The nanobody in this study covered a surface of β-strands and adjoining loops on the (S)-ureidoglycine aminohydrolase cupin domain-containing protein from Burkholderiales. That surface took in a proline-rich stretch near the N terminus and a mixture of charged and nonpolar side chains. All structures and binding effects described here were predicted by computation, and none was measured.

Target sequence, possibly one domain of the protein: MRYPIAFTTNRVAPEPIAPAPDRVLRGDPQQLAWNHYTDATGQFSAGIWQGEPGAWRVCYDPHEEEFCVLLEGHMTLTADDGAAQEFRVGDAFVVPGGFTGIWENHTRVRKHYAIMALKKN

Starting nanobody: DVQLVESGGGLVQPGGSLRLSCAASGFTFDTYTMGWFRQAPGKEREFIGAIYWSSGSTFYAVSVKGRFTISRDNSKNTLYLQMNSLRPEDTAVYYCAAVREGRSIQIVADYWGQGTLVTVSS

Predicted complex (target, then binder):
Amino acid sequence: MRYPIAFTTNRVAPEPIAPAPDRVLRGDPQQLAWNHYTDATGQFSAGIWQGEPGAWRVCYDPHEEEFCVLLEGHMTLTADDGAAQEFRVGDAFVVPGGFTGIWENHTRVRKHYAIMALKKN
Amino acid sequence: DVQLVESGGGLVQPGGSLRLSCAASGFTFDTYTMGWFRQAPGKEREFIGAIYWSSGSTFYAVSVKGRFTISRDNSKNTLYLQMNSLRPEDTAVYYCAAVREGRSIQIVADYWGQGTLVTVSS
Repeated sequence: MRYPIAFTTNRVAPEPIAPAPDRVLRGDPQQLAWNHYTDATGQFSAGIWQGEPGAWRVCYDPHEEEFCVLLEGHMTLTADDGAAQEFRVGDAFVVPGGFTGIWENHTRVRKHYAIMALKKN
Repeated sequence: DVQLVESGGGLVQPGGSLRLSCAASGFTFDTYTMGWFRQAPGKEREFIGAIYWSSGSTFYAVSVKGRFTISRDNSKNTLYLQMNSLRPEDTAVYYCAAVREGRSIQIVADYWGQGTLVTVSS
């Protein structure tokens, strides 16, 4: 029998993450991810992410889609063509496969995430 | 072509030790976070631990902390897993995995090995 996994009671150790230095534009955007769930195929994951203030380049693979709900903070995503969108607490958004641009945390940002990453060979 | 090839698996008695190796080729090894996962029969794949690309820092799942040690040799493009105080519940196929800098190995690994079997039984 499989049960729902509540993030509030599920204990996971956070994984520290940092962008490579040559991708960082501003600040020191250190990150933590609490990955609460990955399905049996390894293609679906959900959890909590926290990022410190800063800006860095991101590149989403074509087979990678991310749903986000902002829990804390204020951020901007700017596409390579210069189109920018700001997100604040309570906003939900998707970063679609193939997105390239700049992720900027104006404050510490916390978010729920769900990621589909299809296996490719 | 990218390859990750595990070796060093085998049969070991409870309380014993094994050292697994993962030989990597086809990518710039020292810019990748490397990690170990395992899958016991009838169970989901389990994260064991990882060694970070820039600092060489490690972190481990609670189930193996204090018994397993992850290390890497960038001059040989090789990842290691030293397993001590082995228990029957450590029986599994062990996989190495790699993810490019700036990404979580638990969320999105770029490359996977084929696995090596470790059997712990008396």

Residues are numbered sequentially along each chain, without an antibody numbering scheme. At the start, the binder's CDR2 loop lay against the proline-rich stretch, while CDR3 reached the target's acidic E15, D61 and E64 and the strand surface around Y113 and I115. Each variant was made from, and compared with, the best design so far, called the baseline.

## Variant 1: R103E

The CDR3 substitution R103E was strongly disfavored by the calculation. The binder's arginine had formed a salt bridge with target E64, and the variant could not be placed reliably on the target. Reversing the charge probably turned an attraction into a repulsion.

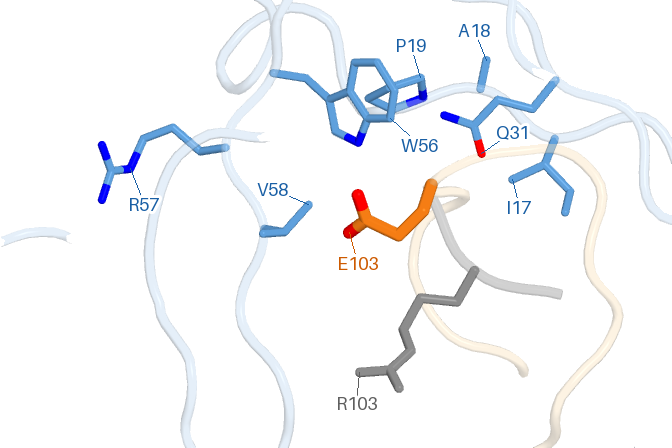
R103E is overlaid on the earlier pose, with the old side chain gray, the new one orange, and target residues including I17, Q31 and W56 blue. Throughout, dashed lines are the polar contacts of just the one model drawn; the description keeps to bonds found in a majority of the models.

## Variant 2: W53I and S54R

Together, W53I and S54R in CDR2 ranked better, and both entered the baseline. Binder W53 had rested against target A20 and P21. The smaller I53 made no lasting contact, but R54 reached P21, which serine had not. Binder Y52 gained a hydrogen bond to target E15, while binder E101 lost its salt bridge to target R23 and binder G102 its backbone hydrogen bond to target A18. The long arginine may have taken over from tryptophan in covering the proline, although neither substitution was tested alone.

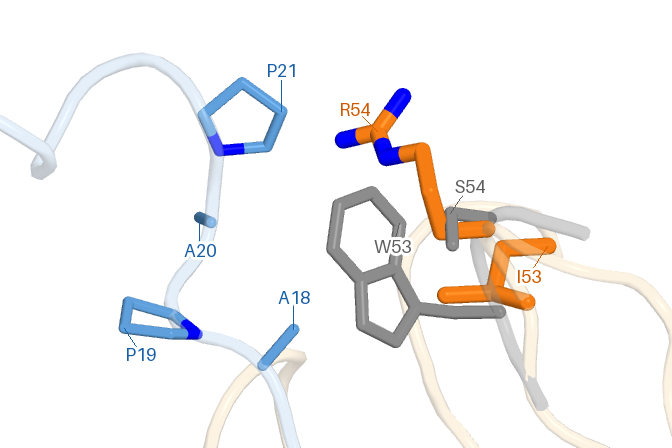
W53I and S54R are shown beside target A18, P19, A20 and P21.

## Variant 3: R54I and Q106Y

Combining R54I in CDR2 with Q106Y in CDR3 gave a variant that ranked worse. The binder's I54 no longer reached target P21. Its Q106 had hydrogen-bonded to target E15 and touched N35, whereas tyrosine lay against both and bonded to the target backbone at A13 and N35.

Nearby, binder I105 lost its backbone hydrogen bond to target E15, although binder R45 and I107 found new contacts. The gains apparently did not repay the losses at the target's E15 and P21, but the cost could not be divided between the substitutions.

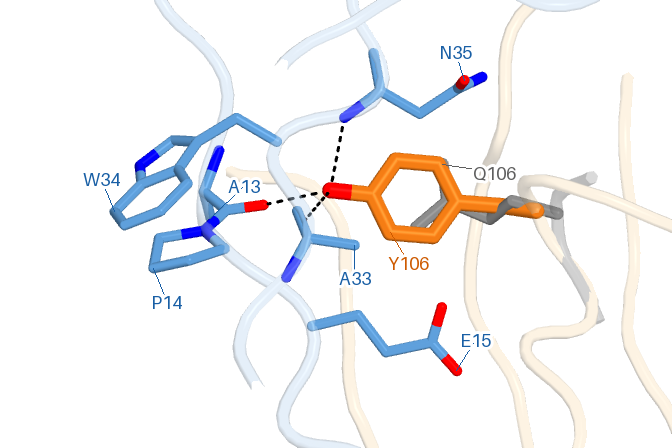
Q106Y is shown with target residues including A13, E15 and N35.

## Variant 4: F59L and R100K

F59L in CDR2, paired with R100K in CDR3, was disfavored. The binder's F59 had spread across target A13, P14, E15 and P16, while leucine touched only E15. Lysine kept the charge of binder R100 but not its salt bridge to target D61. Binder Q106 also lost its hydrogen bond to target E15, though binder Y52 settled against target P16. The missing aromatic face, the shorter reach of lysine, or both could account for the result.

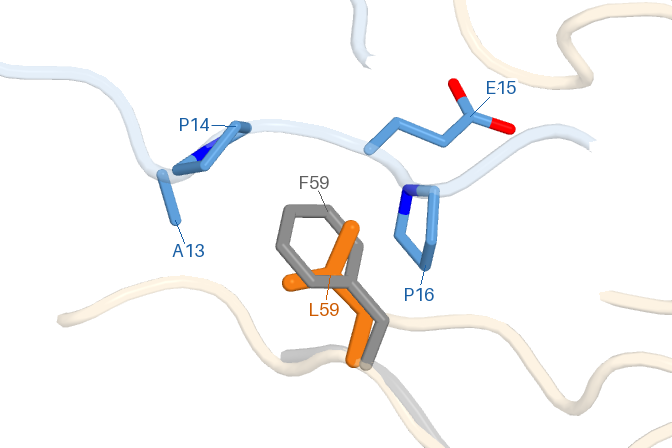
F59L appears alongside target A13, P14, E15 and P16.

## Variant 5: F59I and R100H

With F59I and R100H, the design ranked worse. Isoleucine held on to target E15 and P16 but left A13 and P14, and histidine, mostly uncharged at neutral pH, did not pair with target D61. Again binder Y52 met target P16 and binder Q106 lost its bond to target E15. The close approach of like charges between binder D110 and target D61 disappeared, but any relief seemed too small to offset the losses.

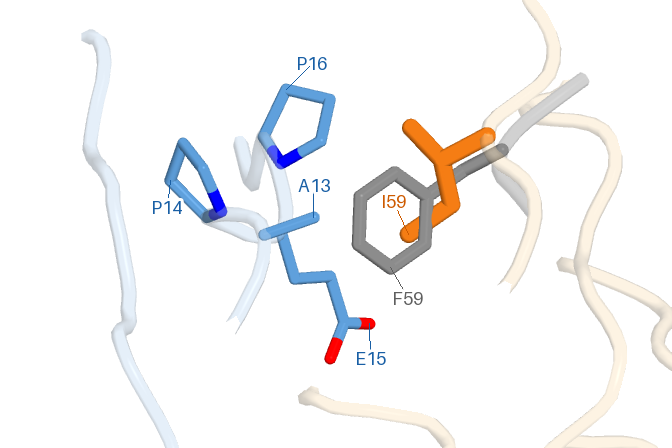
F59I is drawn with the target segment from A13 to P16.

## Variant 6: F59M and Q106N

The pair F59M and Q106N ranked far worse. No dependable arrangement of the complex emerged, so the new contacts were unknown. Methionine lacks the flat ring that had covered target A13 to P16, and asparagine, a methylene shorter than glutamine, may have fallen short of target E15. Either change could have been responsible.

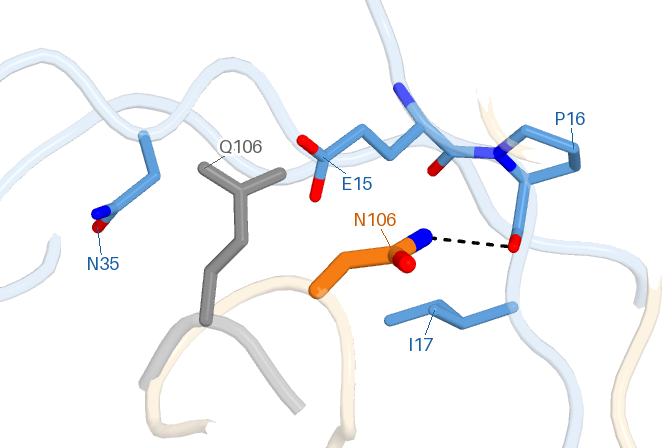
Q106N is shown with target E15, P16, I17 and N35.

## Variant 7: Q106R

On its own, Q106R was strongly disfavored by the calculation. The binder's glutamine had placed a neutral amide by target E15 and N35, and with arginine the binding geometry became uncertain. A positive charge near glutamate might look attractive, but the longer side chain may not have fitted among the other CDR3 groups already bonded to that carboxylate.

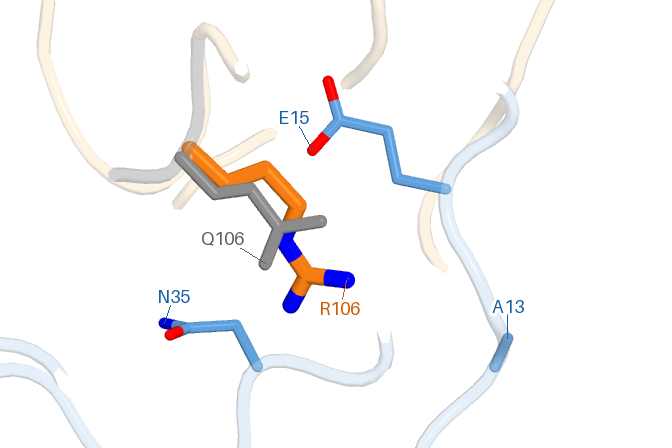
Q106R appears with target A13, E15 and N35.

## Variant 8: I107V

I107V in CDR3 left the ranking about the same, and the baseline kept isoleucine. Binder I107 had nestled against target S45, Y113 and I115. Valine preserved those contacts and also touched target N35. Both side chains are nonpolar and β-branched, and this patch seemed indifferent to the loss of one carbon.

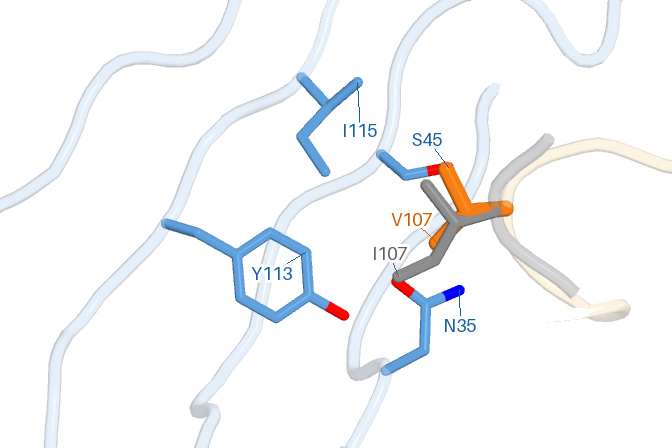
I107V is shown against target N35, S45, Y113 and I115.

## Variant 9: S104K

The variant carrying S104K in CDR3 ranked far worse. Binder S104 had hydrogen-bonded to target E15, and lysine left the complex without a trustworthy model. Although lysine can pair with glutamate, it is much longer than serine, which suggested that fit mattered more here than complementary charge.

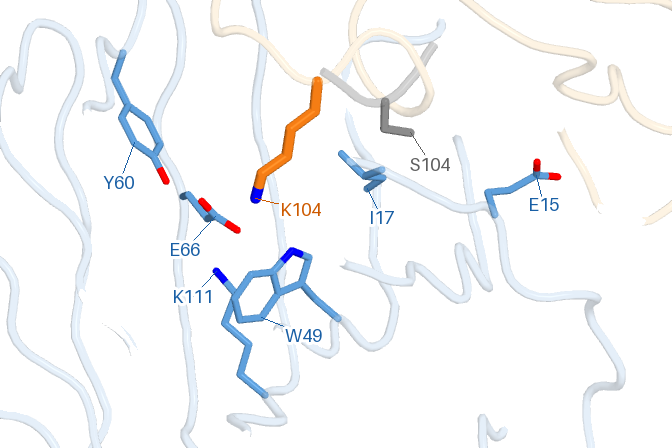
S104K is drawn among target residues including E15, I17, W49 and E66.

## Variant 10: E101D and R103S

E101D and R103S, both in CDR3, were heavily disfavored as a pair. In the baseline, binder E101 had leaned on target A20 and binder R103 had paired with target E64. The variant's position on the target could not be established. Loss of the salt bridge was a plausible cause, though shortening the acidic side chain may have contributed.

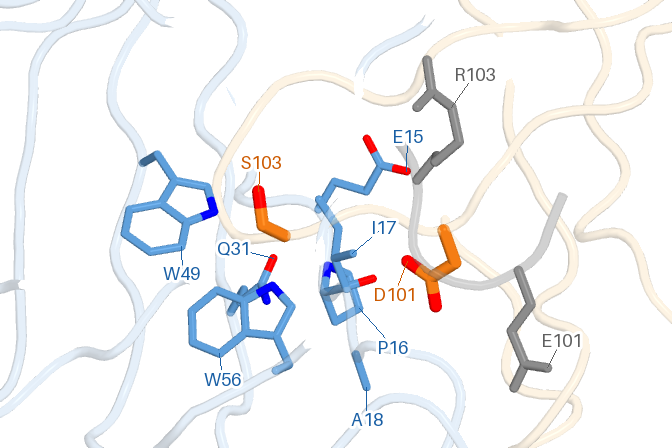
R103S and E101D are overlaid on the earlier pose, with target residues including E15, I17 and A18.

## Variant 11: R103L

R103L ranked far below the baseline. Leucine offered no charge to target E64, and no reliable complex was predicted. Since a neutral replacement fared badly, as the acidic one had, avoiding repulsion did not seem to be enough. The interface probably depended on the positive charge and reach of the binder's arginine.

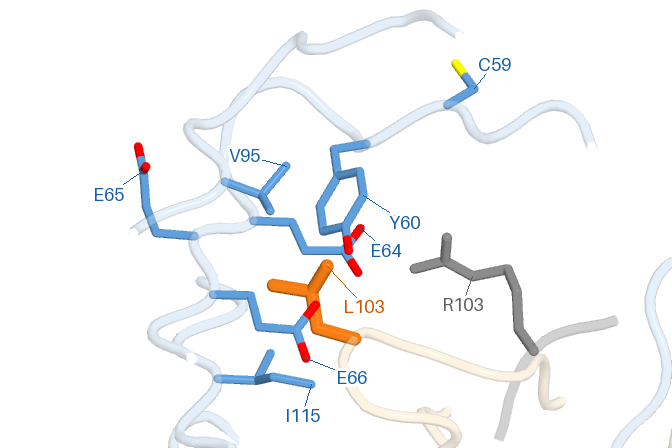
R103L is overlaid on the earlier pose, near target residues including Y60, E64 and E66.

## Variant 12: F29S

The CDR1 substitution F29S was favored by the calculation and carried forward. Neither phenylalanine nor serine made a persistent contact with the target. Elsewhere, binder Y52 exchanged its hydrogen bond to target E15 for one to the backbone of P16, and came to rest against that proline. An indirect effect on the binder's loops was possible, but the contacts did not establish why the design improved.

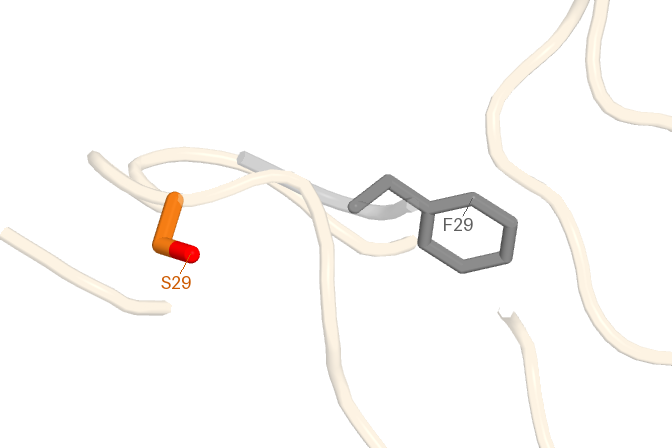
F29S is shown with the old binder overlaid on the new pose and no target residue close enough to draw.

## Variant 13: I105W and V108K

Introducing I105W and V108K into CDR3 made the design rank far worse. Binder I105 had bonded to target E15 through its backbone, and binder V108 had only grazed target E64 and A117. The variant had no well-defined placement. A bulky indole might have displaced the loop backbone, or lysine might have fitted poorly despite the nearby acid, and the two effects could not be separated.

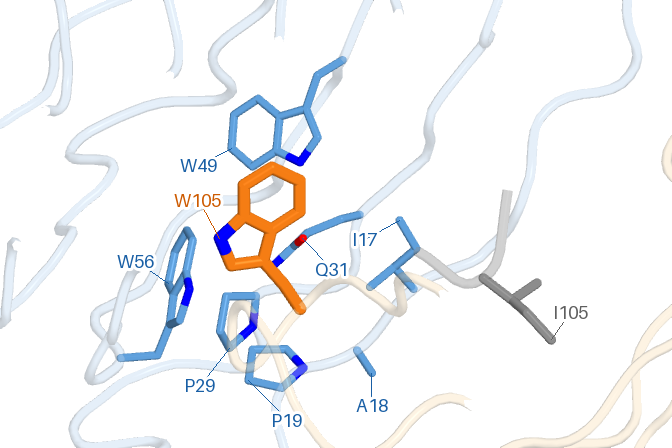
I105W is overlaid on the earlier pose, among target residues including I17, P19, W49 and W56.

## Variant 14: E101M and S104R

E101M with S104R was strongly disfavored. These replaced the binder side chains that had touched target A20 and hydrogen-bonded to target E15, and the resulting complex was too uncertain to interpret. As with S104K, a long basic residue may have crowded a site suited to serine, although a cost from methionine could not be excluded.

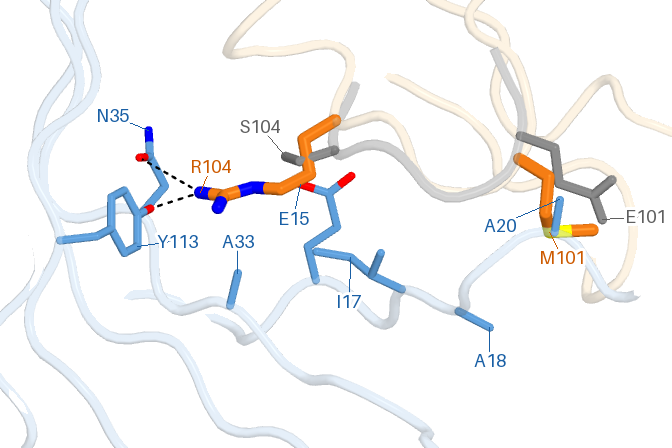
S104R and E101M appear with target residues including E15, I17, A20 and N35.

## Variant 15: V108H

V108H ranked better and joined the baseline. Where valine had made only glancing contact with target E64 and A117, histidine lay against E64 and hydrogen-bonded to it. A polar ring able to donate a hydrogen bond probably suited this carboxylate better than a short hydrocarbon did.

Binder D110 also no longer sat close to the like charge of target D61, and binder V62, in the framework, met target A13. Both changes may have helped, even as binder I107 lost a contact with target N35.

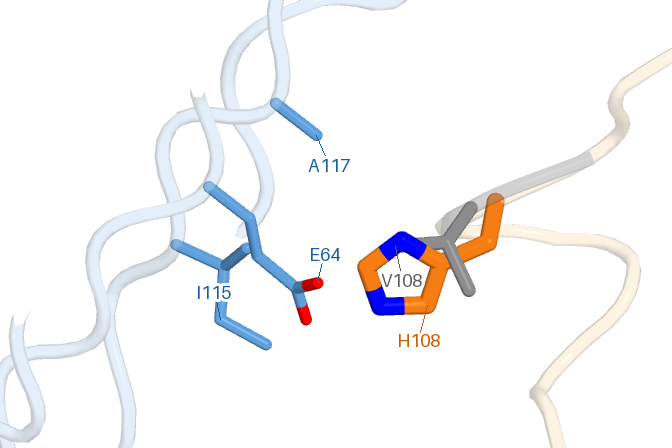
V108H is shown beside target E64, I115 and A117.

## Variant 16: R54M

R54M was disfavored by the calculation. Binder R54 had lain against target P21, whereas methionine found no stable partner, and no other contact changed. This single substitution supported the inference that arginine was useful in covering the proline, something the nonpolar isoleucine had also failed to do.

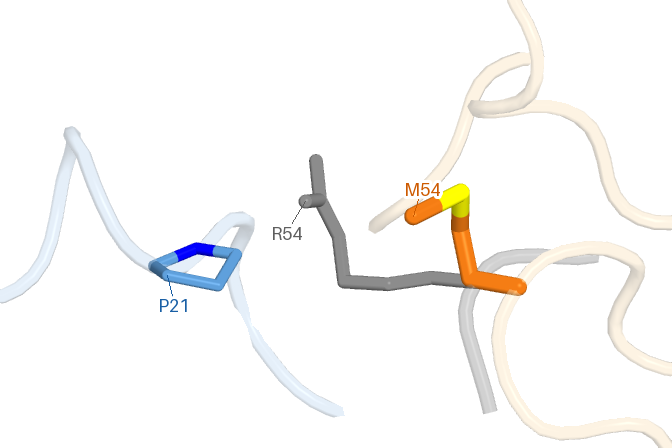
R54M is drawn with target P21.

## Variant 17: F59N

The design with F59N ranked worse than the baseline. Asparagine merely brushed target A13, P14 and E15 and did not reach P16. The binder also lost the hydrogen bonds from its Y52 to the backbone of target P16 and from its Q106 to target E15, along with the contact of its V62 with target A13. The phenyl ring thus appeared both to cover this stretch and to steady the interactions around it.

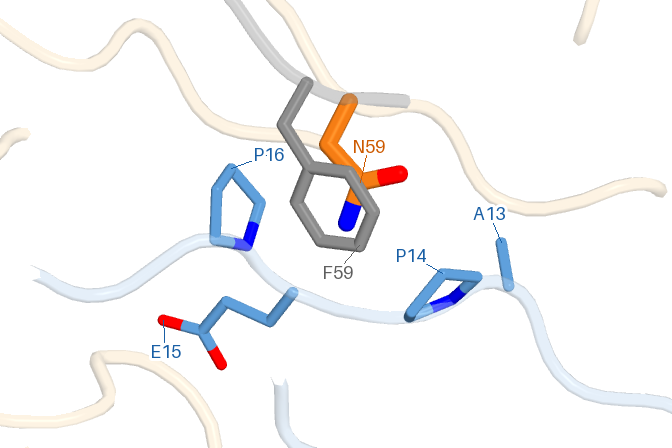
F59N is shown alongside target A13, P14, E15 and P16.

## The resulting design

The best design overall was variant 15, which carried F29S, W53I, S54R and V108H. It ranked far better than the starting nanobody, and its interface was predicted with confidence.

Final sequence: DVQLVESGGGLVQPGGSLRLSCAASGFTSDTYTMGWFRQAPGKEREFIGAIYIRSGSTFYAVSVKGRFTISRDNSKNTLYLQMNSLRPEDTAVYYCAAVREGRSIQIHADYWGQGTLVTVSS

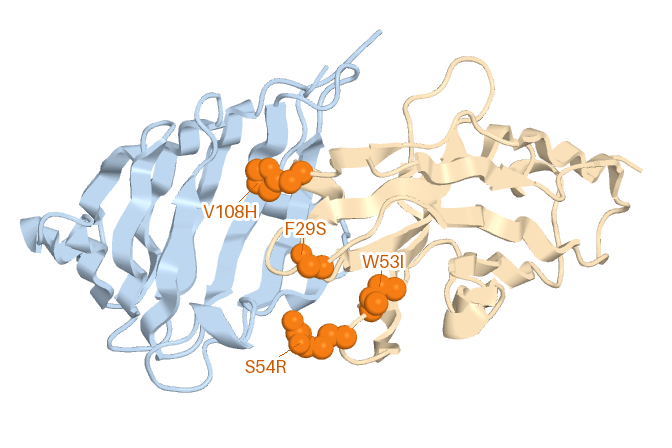
The whole final complex is shown with the target pale blue, the binder pale orange, and side chains that differ from the start as orange spheres.

Against this target, the predictions favored a CDR3 that met the acidic residues with well-placed charges and hydrogen-bond donors. Binder R103 bridged to target D61 and E64 in the final model, supported by binder R100 at the former and H108 at the latter. Target E15 was best served by the binder's small S104, the backbone of its I105 and the neutral amide of its Q106.

For packing, the predictions favored an aromatic ring at binder position 59 over target A13 to P16, arginine at position 54 against target P21, and isoleucine or valine at position 107 against target Y113 and I115. Serine was preferred to phenylalanine at binder position 29, without direct contact. The calculations argued most strongly against replacing binder R103 or putting long basic side chains at positions 104 and 106, and also against giving up the ring at 59 or making 54 nonpolar.